The starting design is an antibody Fv set against a largely helical, acidic face of the response regulatory domain of HssR, the heme response regulator of Staphylococcus saprophyticus subsp. saprophyticus.

Target: TCLIVDDDPKILEYVSKYIEREHFETIVQSSAENALSYLETHQVDIAIVDVMMGKMSGFELCKILKEDFDIPVIMLTARDALSDKEQAYLTGTDDYVTKPFEVKELMFRIKAVL

Starting design: VH: QVQLQESGPGLVKPSETLSLTCTVSGFSVSKNYLHWVRQAPGKGLEWLGVIKSRGKTYYNTPFTSRLTISVDTSKNQFSLKLSSVTAADTAVYYCARMGYYRDAHWGQGTLVTVSS VL: EIVLTQSPDFQSVTPKEKVTITCRASQSIDSFLHWYQQKPDQSPKLLIKHATILQSGIPSRFSGSGSGTDFTLTINSLEAEDAATYYCQQLFNRPRTFGQGTKLEIK

Predicted structure:
Amino acid sequence: TCLIVDDDPKILEYVSKYIEREHFETIVQSSAENALSYLETHQVDIAIVDVMMGKMSGFELCKILKEDFDIPVIMLTARDALSDKEQAYLTGTDDYVTKPFEVKELMFRIKAVL
Amino acid sequence: QVQLQESGPGLVKPSETLSLTCTVSGFSVSKNYLHWVRQAPGKGLEWLGVIKSRGKTYYNTPFTSRLTISVDTSKNQFSLKLSSVTAADTAVYYCARMGYYRDAHWGQGTLVTVSS
Amino acid sequence: EIVLTQSPDFQSVTPKEKVTITCRASQSIDSFLHWYQQKPDQSPKLLIKHATILQSGIPSRFSGSGSGTDFTLTINSLEAEDAATYYCQQLFNRPRTFGQGTKLEIK
């Protein structure tokens, strides 16, 4: 089961449809808060998390998912140049993919992390 | 319904090993990060270490040579061993589940006195 | 290691007054800070998680604010039962560290 967290509904729809074609079950959430609420009662195998989200950043969510829930995380980033803080967060993540991205590339990275 | 309870000897002689067990109900030790924290009488809280879901441990720097944290998944327990104790190790010892976002749950604490 | 410095160390307060306790981190910890209340001979009780989130079952007179390095716990009309020692804890890095504590007493 793959959790997808991004505040852009077009990205959620696009990514989830492709991942489901690869025989993975997906759960989509539009915010970090909604994702955390879902995880209180459900389990997932991997998370795909957008860096740029509303109040709770994707970096903060990544740290919670890895430490509190023991869920591997792939970060989606739209930036070529990252701050020192952002680079430190990415060093601790399992993988990341730059937007725009090919979904086939994302699937290869998902399978490699699992 | 989450519960943690410390148990073990309340008195330990200097130079011996302090050994405590935390019995857990309401969640699985294999799926959680489990911490030990202590508090010397009249003093603040001191974090000792954590054991992760796959058995990996991280110890606070002053304790790296003396501290062992381990887990027994069949009994849903985790434990602490602190070797070569002195009077400075006299404290209330707490086991806890804590996280960045998940609720924190602490045991009642058990006083361990190091005295000859 | 990340040092948390609380202020004040001790405060004697009158019921119904507003109380503010601060916690300063030696480096940014984003919002990875908890506030605990501890009464004598009891284990710490979680009040606020993740800097601002009120723990279930905790009275709404308690609130937390701040991010980065400066954090505040506020009690908005102190009650006698709030006499206790309060600790902040950071969870950003290992080792986890606590502030030195703030003891509140009732005048």

Numbering is sequential along each chain, and residues without a heavy-chain or light-chain label belong to the target. All structures and outcomes here are computed predictions and may not reflect real binding.

In CDR-H3, heavy-chain Y100 lies against K63, I64, E67 and D68, heavy-chain Y101 against L36 and I64, and heavy-chain R102 against F69. Light-chain F32 and F92 also meet K63. Heavy-chain Y33 and light-chain R94 engage E67, while heavy-chain S53 reaches D70 and light-chain D30 reaches K85 and Y89.

The CDR-L1 mutation light-chain D30→I is predicted to weaken binding. The aspartate, though near the like-charged E60, forms a salt bridge with K85 and a hydrogen bond with Y89. An isoleucine side chain can make neither, but the variant cannot be placed reliably, so the cause is uncertain.

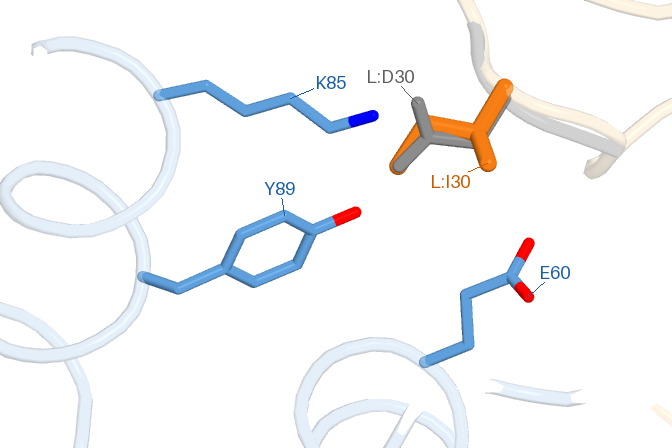
Light-chain D30→I overlaid on the earlier pose near E60, K85 and Y89, with the old side chain gray, the new orange and target residues blue. Only one of the repeated predictions is pictured each time, with dashes for its possible hydrogen bonds; the description keeps to bonds found in a majority of the models.

With heavy-chain V29→S and Y33→N and light-chain R94→Y, the binder is expected to bind more readily, and this variant becomes the current lead. Heavy-chain N33 hydrogen-bonds to E67, where the tyrosine rested on E67 and bonded to the K66 backbone. Light-chain Y94 trades a salt bridge with E67 for a hydrogen bond, while heavy-chain K52 gains a bridge to it. Heavy-chain position 29 makes no lasting contact either way. The rearranged bonding around E67 may explain the gain, but no single mutation can be credited.

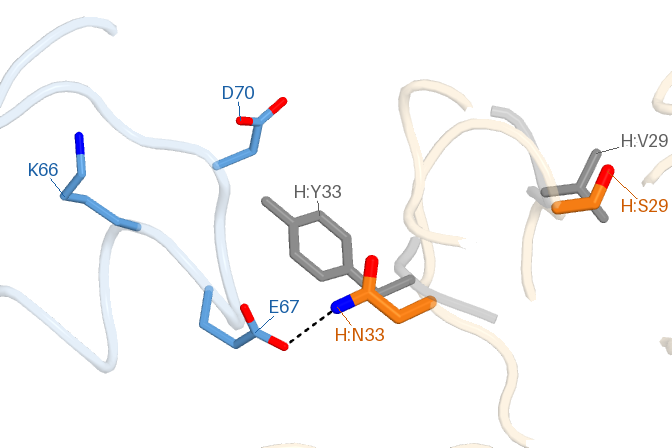
Heavy-chain Y33→N and V29→S, shown with K66, E67 and D70.

According to the prediction, heavy-chain Y100→N with light-chain F32→K makes the binder worse at holding the target. Both rings covered K63 and I64. The asparagine keeps only a backbone bond to D68, the lysine just grazes E67, and the pose shifts. Losing both nonpolar surfaces at once is a plausible cause.

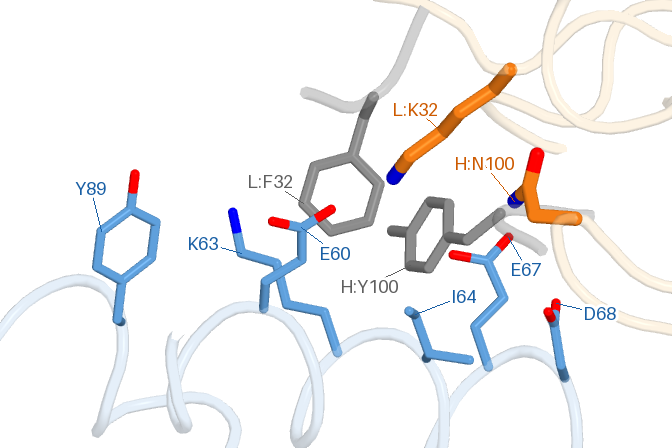
Heavy-chain Y100→N and light-chain F32→K, shown with K63, I64, E67 and D68.

The combination of heavy-chain N33→R and Y100→E with light-chain S31→Y is predicted to weaken binding greatly. In the current lead, these positions bond to E67, K63, D68 and E60. No dependable pose emerges for the variant, so repulsion of the new glutamate by E67 and D68 is only a hypothesis.

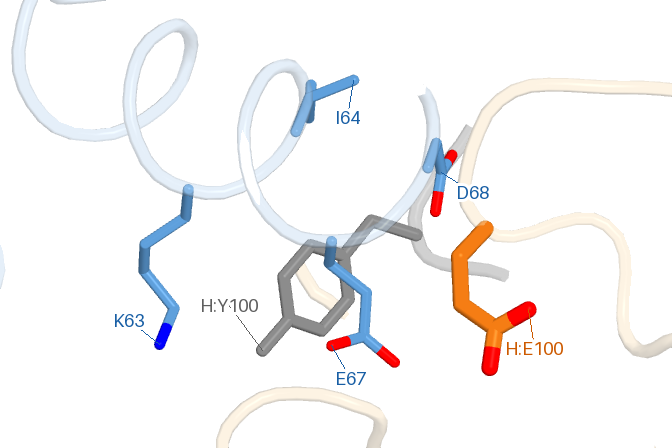
Heavy-chain Y100→E overlaid on the earlier pose near K63, I64, E67 and D68.

Given heavy-chain Y101→F, the binder is expected to bind about as before. Phenylalanine preserves the packing against L36 and I64 and the backbone bond to D68, which suggests that the hydroxyl is dispensable. Ties are not carried forward, so the tyrosine stays.

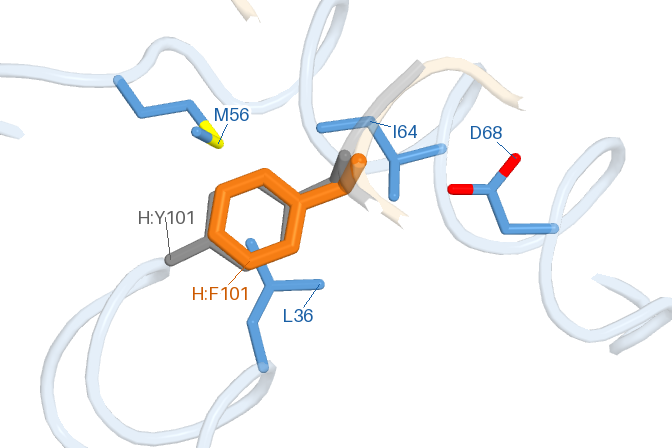
Heavy-chain Y101→F, shown with L36, M56, I64 and D68.

As modelled, heavy-chain R102→D makes the binder worse at holding the target. The arginine nestled against D68 and hydrogen-bonded with it, whereas the aspartate brings a negative charge near E40. The pose shifts, and heavy-chain N33 and K52 lose their existing bonds to E67. Charge repulsion probably contributes.

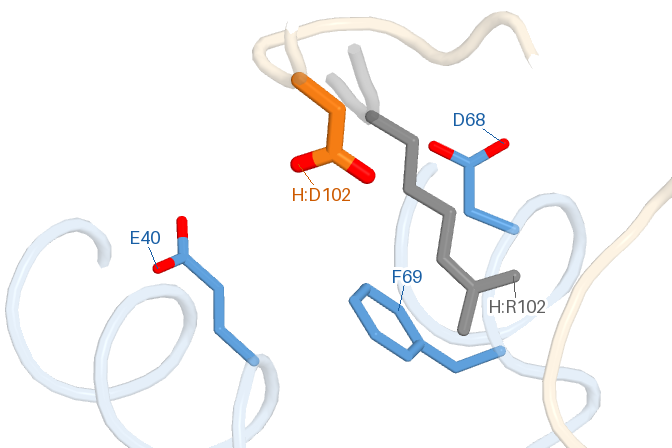
Heavy-chain R102→D, shown with E40, D68 and F69.

In CDR-L1, light-chain D30→S is predicted to leave binding about as it is. Serine gives up the bonds to K85 and Y89 but also removes a negative charge beside E60. These effects may offset each other, or may simply matter little.

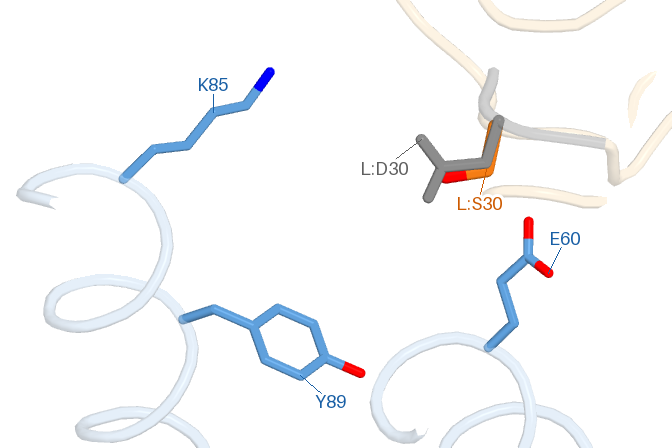
Light-chain D30→S, shown with E60, K85 and Y89.

Carrying light-chain D30→K, F32→H and Y94→N, the binder is expected to bind less readily. The lysine forms a salt bridge with E60 and the histidine a hydrogen bond. However, the phenylalanine's packing disappears, as do the old side chains' bonds to K85, Y89 and E67, and the pose moves. The new polar contacts apparently fail to cover the losses.

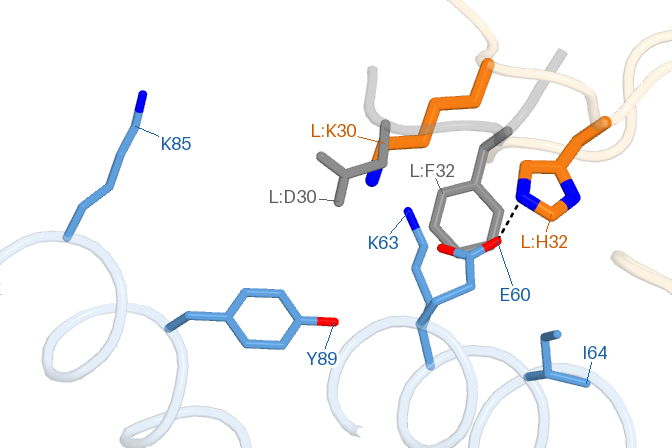
Light-chain F32→H and D30→K, shown with E60, K63, I64, K85 and Y89.

According to the prediction, heavy-chain K31→S makes the binder no better or worse at holding the target. This CDR-H1 lysine only brushes Q43 and the serine finds no steady partner, so little seems to be at stake.

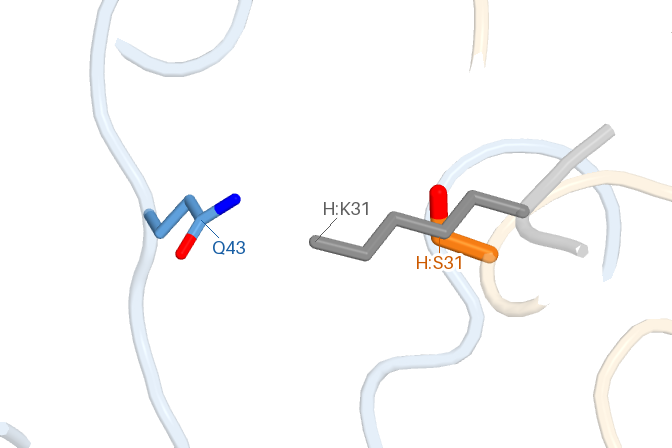
Heavy-chain K31→S, shown with Q43.

The CDR-H3 mutation heavy-chain Y100→S is predicted to strengthen binding, and it joins the current lead. Serine leaves K63 and I64, keeps the E67 contact and the backbone bond to D68, and adds another hydrogen bond to D68. Heavy-chain R102 also gains a salt bridge with E40. A smaller residue may let the loop settle more favorably.

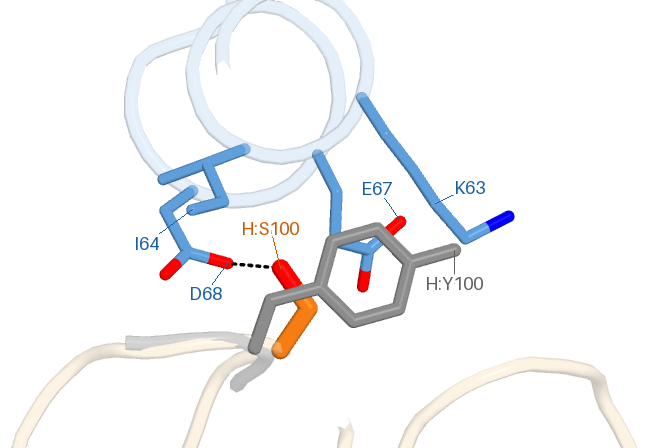
Heavy-chain Y100→S, shown with K63, I64, E67 and D68.

With heavy-chain S100→G and Y101→V and light-chain R96→H, the binder is expected to bind far less readily. Glycine loses the serine's side-chain contacts, valine no longer reaches M56, and histidine drops the arginine's salt bridge with E67. Both heavy-chain positions retain their backbone bonds to D68, so those alone seem insufficient.

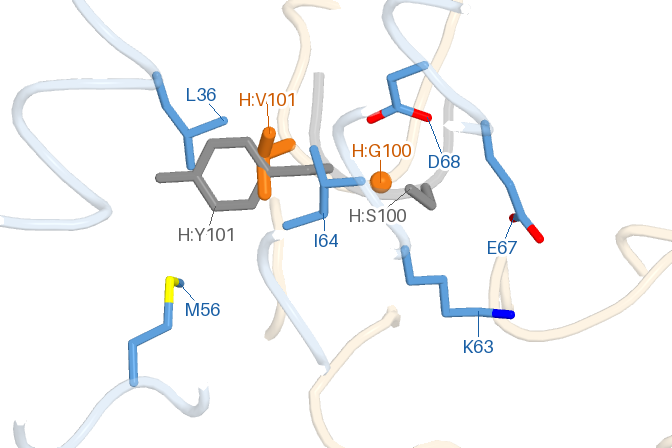
Heavy-chain Y101→V and S100→G, shown with L36, M56, I64, E67 and D68.

As modelled, heavy-chain G99→H with S100→L makes the binder better at holding the target, and both enter the current lead. Histidine rests against D68, which glycine scarcely reached. Leucine gives up the serine's extra bond to D68 but regains K63 and I64, perhaps supplying packing without the bulk of tyrosine. The two contributions cannot be separated.

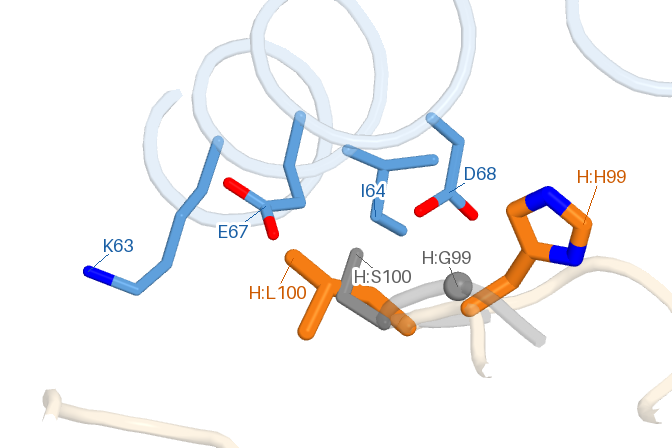
Heavy-chain S100→L and G99→H, shown with K63, I64, E67 and D68.

In CDR-H2, heavy-chain R54→Y is predicted to leave binding essentially unchanged. The arginine's packing and salt bridge with D70, in a target loop, disappear. Heavy-chain S53 picks up a hydrogen bond to D70, which may compensate.

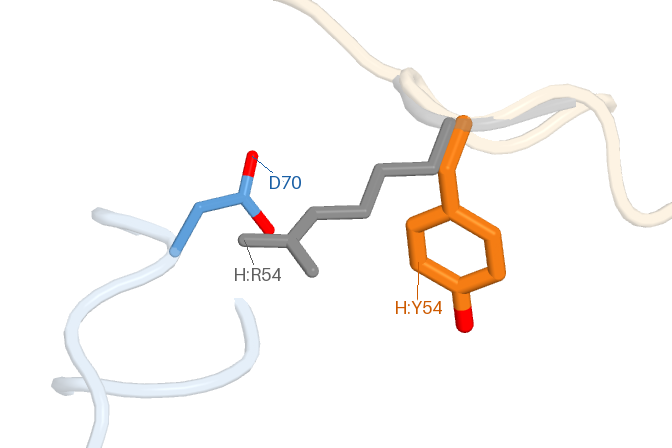
Heavy-chain R54→Y, shown with D70.

After heavy-chain H99→A and light-chain S31→A and F32→N, the binder is expected to bind less readily. The alanines only skim D68 and E60, where histidine packed and the serine backbone bonded. Asparagine keeps K63 but loses E60 and I64. Thinner packing is a likely cause.

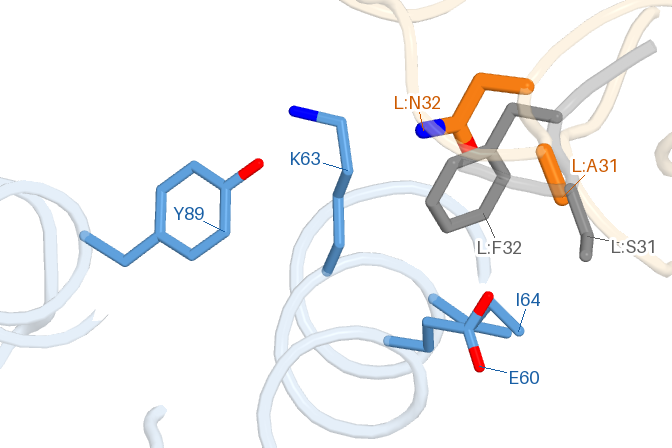
Light-chain F32→N and S31→A, shown with E60, K63, I64 and Y89.

According to the prediction, heavy-chain L100→I and Y101→N with light-chain F92→E make the binder worse at holding the target. Isoleucine matches the leucine's contacts, but asparagine loses L36 and M56, and glutamate swaps packing against K63 for a salt bridge. The two lost rings may be worth more than the new charge pair.

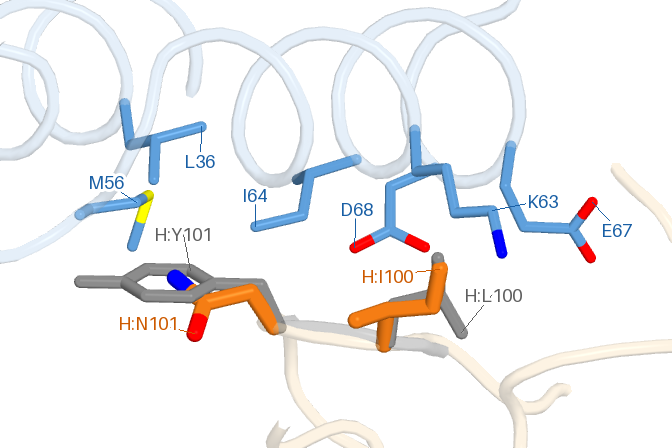
Heavy-chain L100→I and Y101→N, shown with L36, M56, K63, I64, E67 and D68.

The best design overall carries heavy-chain V29→S, Y33→N, G99→H and Y100→L, plus light-chain R94→Y. It is predicted to bind far better than the start, with moderate confidence in the modelled interface.

Final design: VH: QVQLQESGPGLVKPSETLSLTCTVSGFSSSKNNLHWVRQAPGKGLEWLGVIKSRGKTYYNTPFTSRLTISVDTSKNQFSLKLSSVTAADTAVYYCARMHLYRDAHWGQGTLVTVSS VL: EIVLTQSPDFQSVTPKEKVTITCRASQSIDSFLHWYQQKPDQSPKLLIKHATILQSGIPSRFSGSGSGTDFTLTINSLEAEDAATYYCQQLFNYPRTFGQGTKLEIK

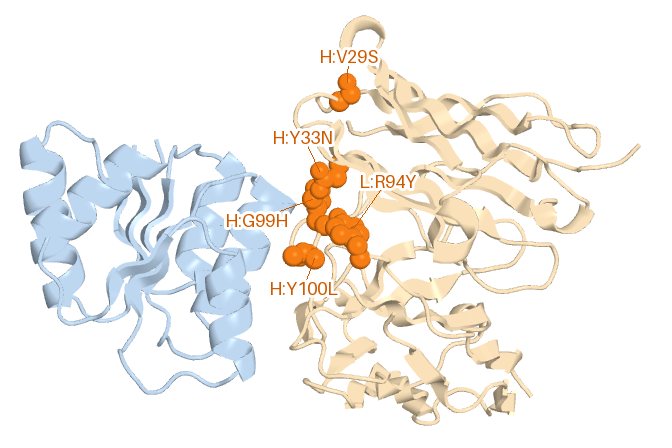
The final complex, with the target pale blue, the binder pale orange and side chains that differ from the start as orange spheres.

The predictions favor a binder that covers the target's nonpolar surface and offers polar partners to the acids around it. For packing, they favor an aromatic ring at heavy-chain 101 over L36 and I64, and probably phenylalanine at light-chain 32, although that was never changed alone. At heavy-chain 100, serine outranks tyrosine, and leucine paired with heavy-chain H99 does better still. For the acids, the preferred arrangement surrounds E67 with heavy-chain N33 and K52 and light-chain Y94 and R96, bonds the CDR-H3 backbone to D68, and sets heavy-chain R102 against E40.

Heavy-chain 31 and 54 appear tolerant, and light-chain 30 accepts serine but not isoleucine. The predictions argue against acidic side chains in CDR-H3, most clearly at heavy-chain 102, and against combinations that replace the rings at heavy-chain 101 or light-chain 32 with smaller or more polar residues, even when a new salt bridge comes with them.